User: The target is a phage tail assembly chaperone from Burkholderiales.

Target sequence: MFNLTPSETFKETVKIQVKTESGSWREESFTAIFQRSDEERRQELHNKPFAEVVEEFLVGWEMKDLQRMPVEFTPDNKAAFMRLPAAVRETAITYLRTNAGAKEKN

Starting nanobody, numbered sequentially rather than by an antibody scheme: ELQLVESGGGLVQAGGSLTVSCAASGRTFSIATMGWSRQAPGKERELVAVITRGGFTEYADTVKGRFTISRDNAKNTLYLQMNSLKPEDTAMYYCAAVYDSDDGRMYWGQGTQVTVSG

A model of the two together, with the target as the first chain:
């Protein structure tokens, strides 16, 4: 199936490895809602800090806290998210990997 | 200052295998998230594989099952083992490093050319 007019946004699961207090690793995840970018902008992003990529292109999420309560996408909650370096890194990597353009347009 | 130097590129026949390497110096290698990207003429740069400081890996769908990223922190070296190579894998392969302390700025090497014929 191929959509000639793809939506302005798309969803991807972002997986984040978090080190527990015991020293083992646990995977946490959320669904990111990303803004599409065109080919020229995508090439520029390879030279931008990940924080800049996430600030501009993460436009929503479906996320739950440890008590399984929804975490609303708000400016305050996004600001808190942006202070978590591993979350920002994995979100940016996910965006760059999945917003690859010509090979897979949707 | 961080320097990334790729090597091991070359000409290989379709179906063949090749390992490319990236030697890092100038900053602590073990705390970086490392990766490989590639770019063929006339195509967009593509993120191919990533390995975190903890050893967790991610791959582009186009290479999953055929390519393996690995790191040797004692030698400050990143590797990409490429198996079952196809002509569409022909590209310049770039090593990347990311440090969380730099707001996720990517640092790039100069690249090594991989050409798959046949």
């Amino acid at each position: 199936m191929f959509n000639l007019t793809p939506s302005e946004t798309f969803k991807e699961t972002v997986k984040i490895q978090v080190k527990t207090e015991s020293g083992s690793w646990r995977e946490e995840s959320f669904t990111a809602i990303f803004q599409r970018s065109d080919e020229e902008r995508r090439q520029e992003l390879h030279n931008k800090p990940f924080a800049e990529v996430v600030e501009e292109f993460l436009v929503g999420w479906e996320m739950k806290d440890l008590q399984r309560m929804p975490v609303e996408f708000t400016p305050d909650n996004k600001a808190a998210f942006m202070r978590l370096p591993a979350a920002v890194r994995e979100t940016a990597i996910t965006y760059l990997r999945t917003n690859a353009g010509a090979k897979e347009k949707n | 200052e961080l320097q990334l130097v790729e090597s091991g590129g070359g000409l290989v026949q379709a179906g063949g295998s090749l390992t490319v390497s990236c030697a890092a110096s100038g900053r602590t290698f073990s705390i970086a998230t490392m990766g490989w990207s590639r770019q063929a003429p006339g195509k967009e740069r593509e993120l191919v594989a990533v390995i975190t400081r903890g050893g967790f890996t991610e791959y582009a769908d186009t290479v999953k099952g055929r390519f393996t990223i690995s790191r040797d922190n004692a030698k400050n070296t990143l590797y990409l083992q490429m198996n079952s190579l196809k002509p569409e894998d022909t590209a310049m392969y770039y090593c990347a490093a990311v440090y969380d302390s730099d707001d996720g700025r990517m640092y790039w090497g100069q690249g090594t050319q991989v050409t798959v014929s046949g």

Advisor: All structures and outcomes here are computed predictions, untested by experiment.

User: Tell me whether D102P affects how the nanobody binds the target.

Advisor: It seems to: predicted binding weakens sharply. The binder's Asp102, in CDR3, has no consistent target partner, yet with proline there the complex cannot be placed reliably. The contacts don't explain why. The starting design remains our reference.

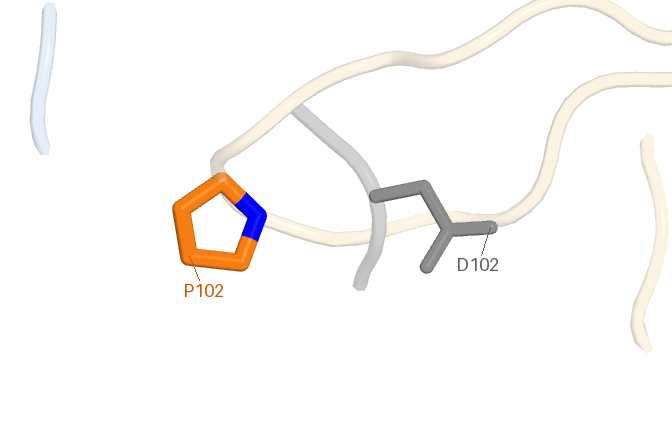
D102P in close-up, with the old side chain gray, the new one orange, and no target residue near enough to appear in blue. Each close-up shows one of several predicted models, with close polar atoms joined by dashes; a bond that most other predictions lack is treated as absent in the text.

User: In the model, does M106F tighten or loosen the complex?

Advisor: It tightens the modelled complex greatly, and this candidate becomes the reference. In CDR3, Met106 rests against the target's His46 and Phe50, while Phe106 reaches Phe50, Ile93 and Leu96. The ring probably fills that hydrophobic patch better. Elsewhere, binder Glu58 gains a salt bridge to target Lys15, while binder Asp103 loses its backbone hydrogen bonds to the target.

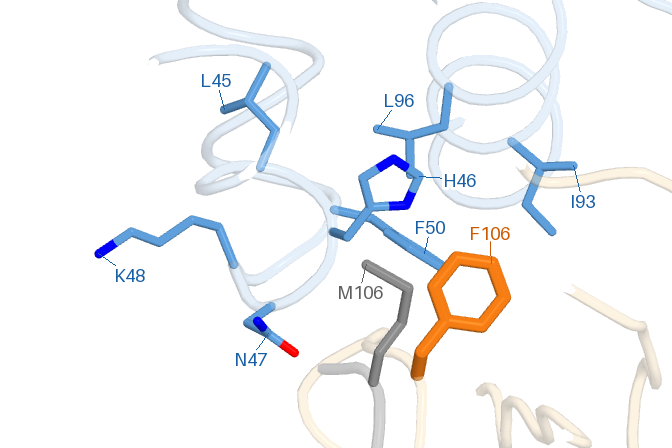
M106F among target residues including His46, Phe50, Ile93 and Leu96.

User: Should G54V+D100I be considered a gain-of-binding candidate?

Advisor: No, it is predicted to lose binding heavily. Gly54 in CDR2 only grazes target Trp25, while Asp100 in CDR3 lies against target Pro85 and forms a salt bridge with target Arg89. The candidate has no dependable binding arrangement. Crowding or the lost charge could be responsible, but the edits cannot be separated.

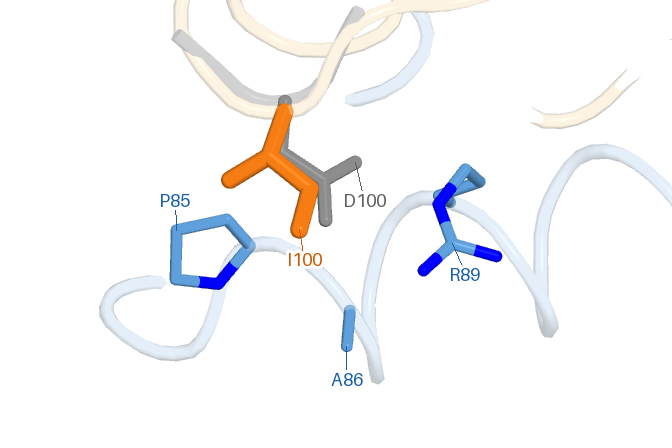
D100I beside target Pro85, Ala86 and Arg89.

User: Does T33F undermine what the reference already does well?

Advisor: Yes, the prediction is that it undermines it badly. Thr33 in CDR1 touches and hydrogen-bonds to target Arg89. With phenylalanine, no convincing complex emerges, perhaps because the ring is too large for the space.

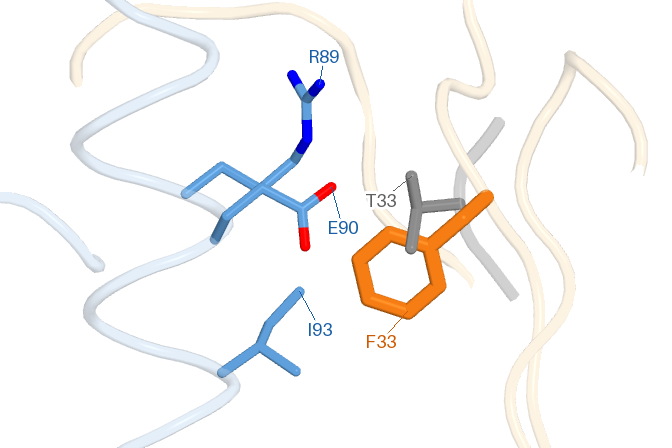
T33F with target Arg89, Glu90 and Ile93.

User: Would F56Y be a stronger or a weaker candidate?

Advisor: Much weaker, the model suggests. Phe56 in CDR2 sits against the target's Gln17 and Trp25. Tyrosine adds only a hydroxyl, yet the binder's placement becomes uncertain, so a polar tip may fit poorly here.

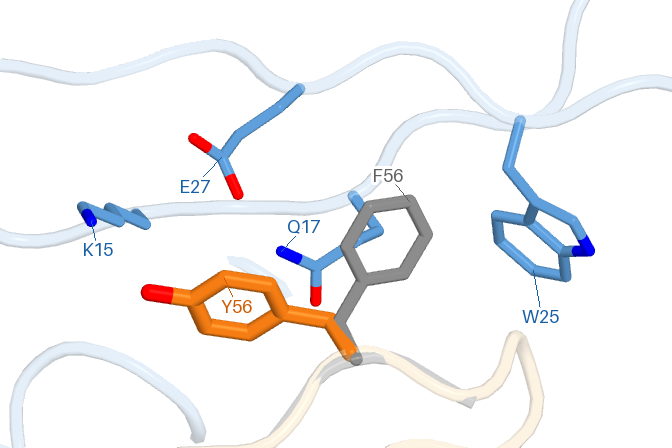
F56Y near target Lys15, Gln17, Trp25 and Glu27.

User: Tell me whether R105L affects binding.

Advisor: It seems to: computed binding falls steeply. Arg105 in CDR3 hydrogen-bonds to the backbone of target Asn47 and leans on target Pro49. Leucine's side chain cannot donate that bond, which may be why the model settles on no clear complex.

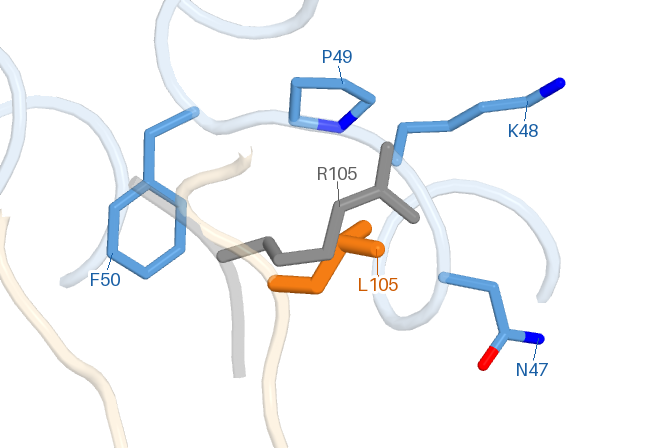
R105L alongside target Asn47, Lys48, Pro49 and Phe50.

User: Does D103V tighten or loosen the modelled complex?

Advisor: It loosens the modelled complex considerably. Asp103 in CDR3 just brushes the target's Pro49 and Phe50, and valine makes fuller contact with Pro49, so the contacts don't account for the loss.

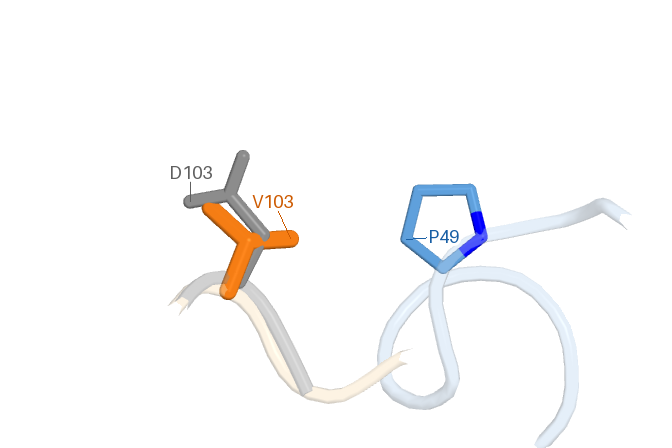
D103V next to target Pro49.

User: Should T52S+E58N count as a gain in binding?

Advisor: No, predicted binding is about neutral, so the reference stays. In CDR2, Thr52 skims the target's Gln17 and Glu90, whereas Ser52 settles against Gln17. Asn58 still touches target Arg97 but lacks Glu58's salt bridges to it and Lys15. Those bridges may be dispensable, or the serine may compensate.

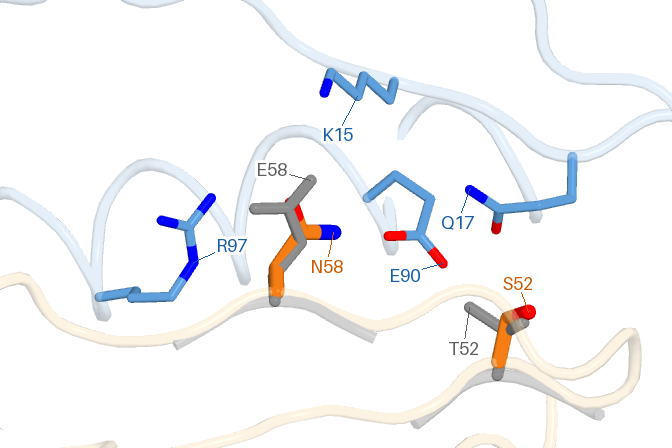
T52S+E58N with target Lys15, Gln17, Glu90 and Arg97.

User: Does R53S+R105K undermine the reference's strengths?

Advisor: Yes, severely, in the prediction. Replacing Arg53 in CDR2 removes a like charge near target Lys19, but also contact with target Trp25. Binder Lys105 loses arginine's bond to target Asn47 and only grazes Pro49 and Phe50. Either edit could contribute.

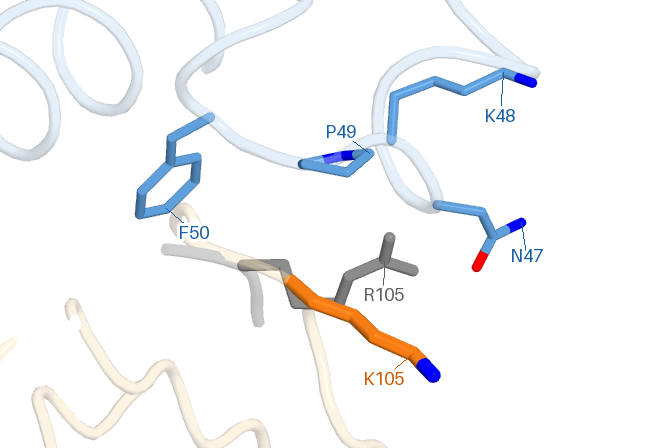
R105K beside target Asn47, Lys48, Pro49 and Phe50.

User: Would F106N make a stronger or a weaker candidate?

Advisor: Far weaker, as computed. Binder Asn106 keeps contact with target Phe50 but gives up Ile93 and Leu96, supporting the idea that this patch prefers a large nonpolar side chain.

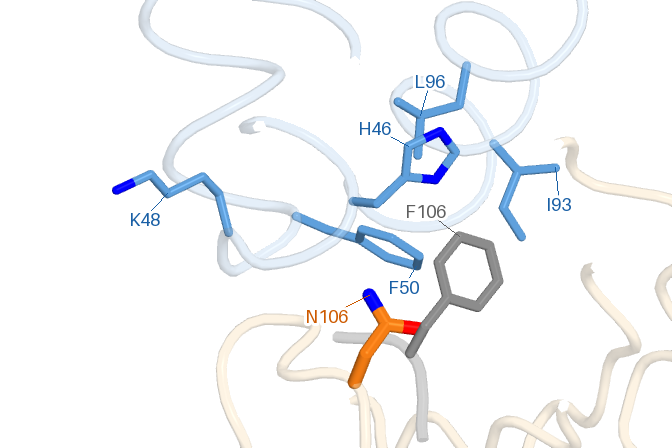
F106N among target His46, Lys48, Phe50, Ile93 and Leu96.

User: Tell me whether A32E+D102P affects binding.

Advisor: It seems to: predicted binding improves, and both edits join M106F in the reference. Neither old residue has a steady partner. Now Glu32 in CDR1 lies against target Arg89, displacing Thr33 as that loop's contact, and binder Pro102 meets target Pro85. Opposite charges and ring-to-ring packing may help. D102P alone fares badly in the starting design, so its effect apparently depends on context, and neither edit can take sole credit.

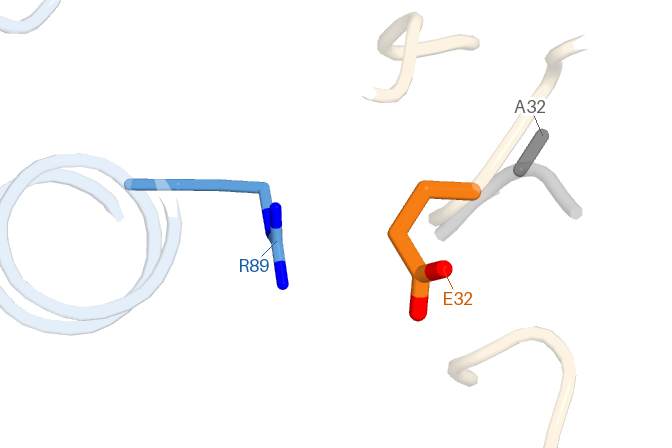
A32E next to target Arg89.

User: In the model, does T52D+G54A tighten or loosen the complex?

Advisor: Neither; modelled binding is about the same, and the reference stands. Binder position 52 trades a faint touch on target Glu90 for one on Gln17. Binder Ala54 rests on target Trp25, which glycine hardly reaches, without net benefit.

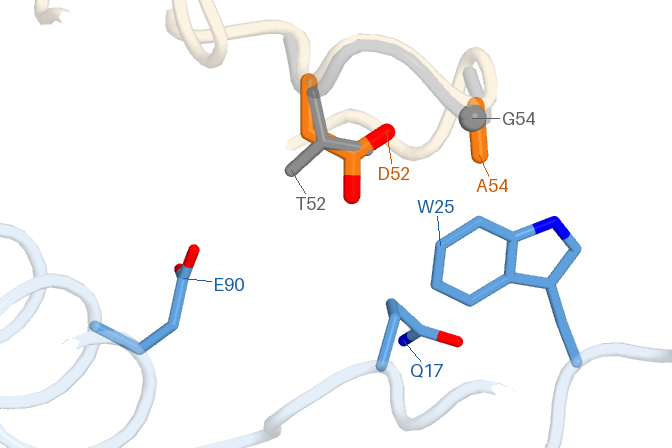
T52D+G54A near target Gln17, Trp25 and Glu90.

User: Should R105K alone be considered a gain-of-binding edit?

Advisor: No, it is expected to lose binding. Binder Arg105 bonds to the backbone of target Asn47 and lies along Lys48 and Pro49. Lysine keeps the charge but makes only glancing contacts, suggesting that arginine's reach and hydrogen-bonding head matter.

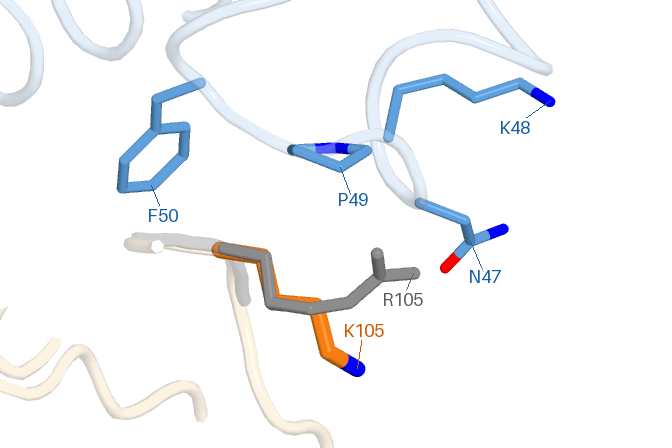
R105K with target Asn47, Lys48, Pro49 and Phe50.

User: Does T52N+F56Y undermine what the reference does well?

Advisor: Yes, predicted binding suffers greatly. Binder position 52 again shifts its light touch from target Glu90 to Gln17. Binder Tyr56 keeps target Gln17 but loses Lys15, which also loses its salt bridge to binder Glu58. Tyrosine is the likelier cause, given its earlier result alone.

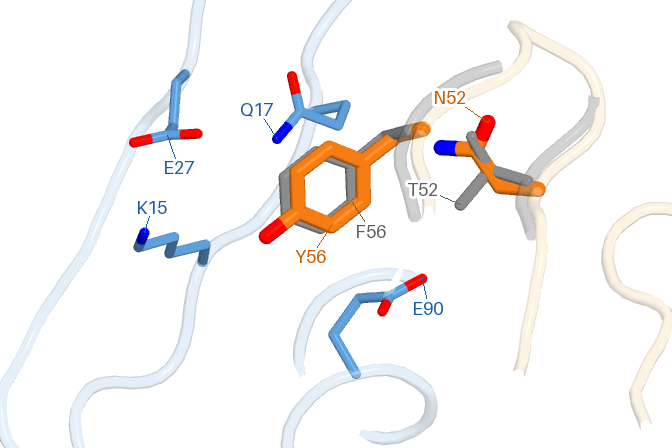
T52N+F56Y beside target Lys15, Gln17, Glu27 and Glu90.

User: Would G104F be a stronger or a weaker candidate?

Advisor: Much weaker, by prediction. Both glycine and phenylalanine at this CDR3 position form a backbone hydrogen bond with target Phe50. Contacts shift elsewhere, with the binder's Phe56 and Glu58 both releasing target Lys15, so the larger, less flexible residue may disturb the overall fit.

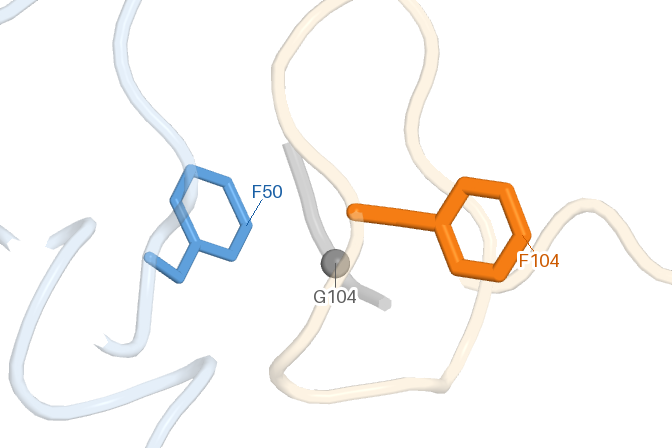
G104F next to target Phe50.

User: Tell me whether R105E affects binding.

Advisor: It seems to: predicted binding weakens drastically. Binder Arg105 engages the target's loop from Asn47 to Pro49, whereas glutamate yields no trustworthy arrangement. It reverses the charge and cannot donate arginine's hydrogen bond, and both changes plausibly hurt.

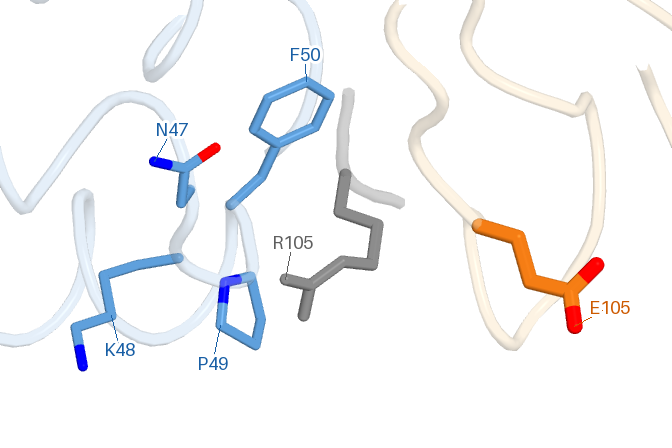
R105E alongside target Asn47, Lys48, Pro49 and Phe50.

User: Which candidate is best overall?

Advisor: The one carrying A32E+D102P+M106F, which is predicted to bind far better than the start and has a confidently modelled interface.

Its sequence: ELQLVESGGGLVQAGGSLTVSCAASGRTFSIETMGWSRQAPGKERELVAVITRGGFTEYADTVKGRFTISRDNAKNTLYLQMNSLKPEDTAMYYCAAVYDSPDGRFYWGQGTQVTVSG

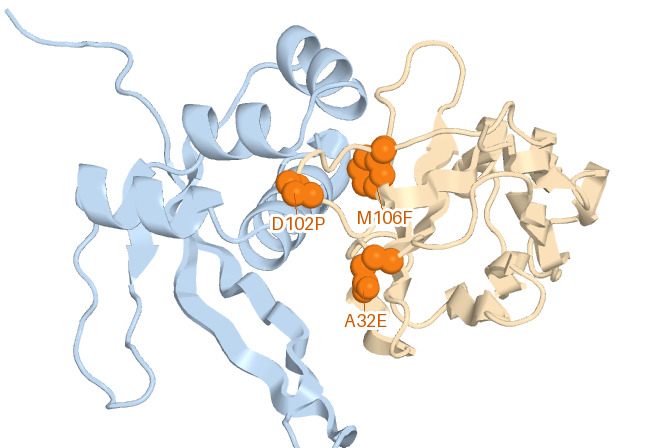
The whole final complex, with the target pale blue, the binder pale orange and the side chains of A32E+D102P+M106F as orange spheres.

User: What does this target want from a binder?

Advisor: The predictions favor a CDR3 built around the target's Phe50 region: aromatic Phe106 for the hydrophobic patch, Arg105 for the Asn47 backbone, and small Gly104 pairing with the Phe50 backbone, with Asp103 retained. Alongside Phe106, they favor binder Glu32 and Pro102 together, facing target Arg89 and Pro85, and they prefer phenylalanine at binder position 56, against target Lys15 and Gln17. The framework's Glu44, Arg45, Leu47 and Trp108 also make contact, though no edit tests them.

The predictions disfavor bulk at binder positions 33 and 104, tyrosine at 56, a small polar residue at 106, and every tested replacement for Arg105, even lysine. Positions 52, 54 and 58 tolerate some modest paired edits, with no predicted gain.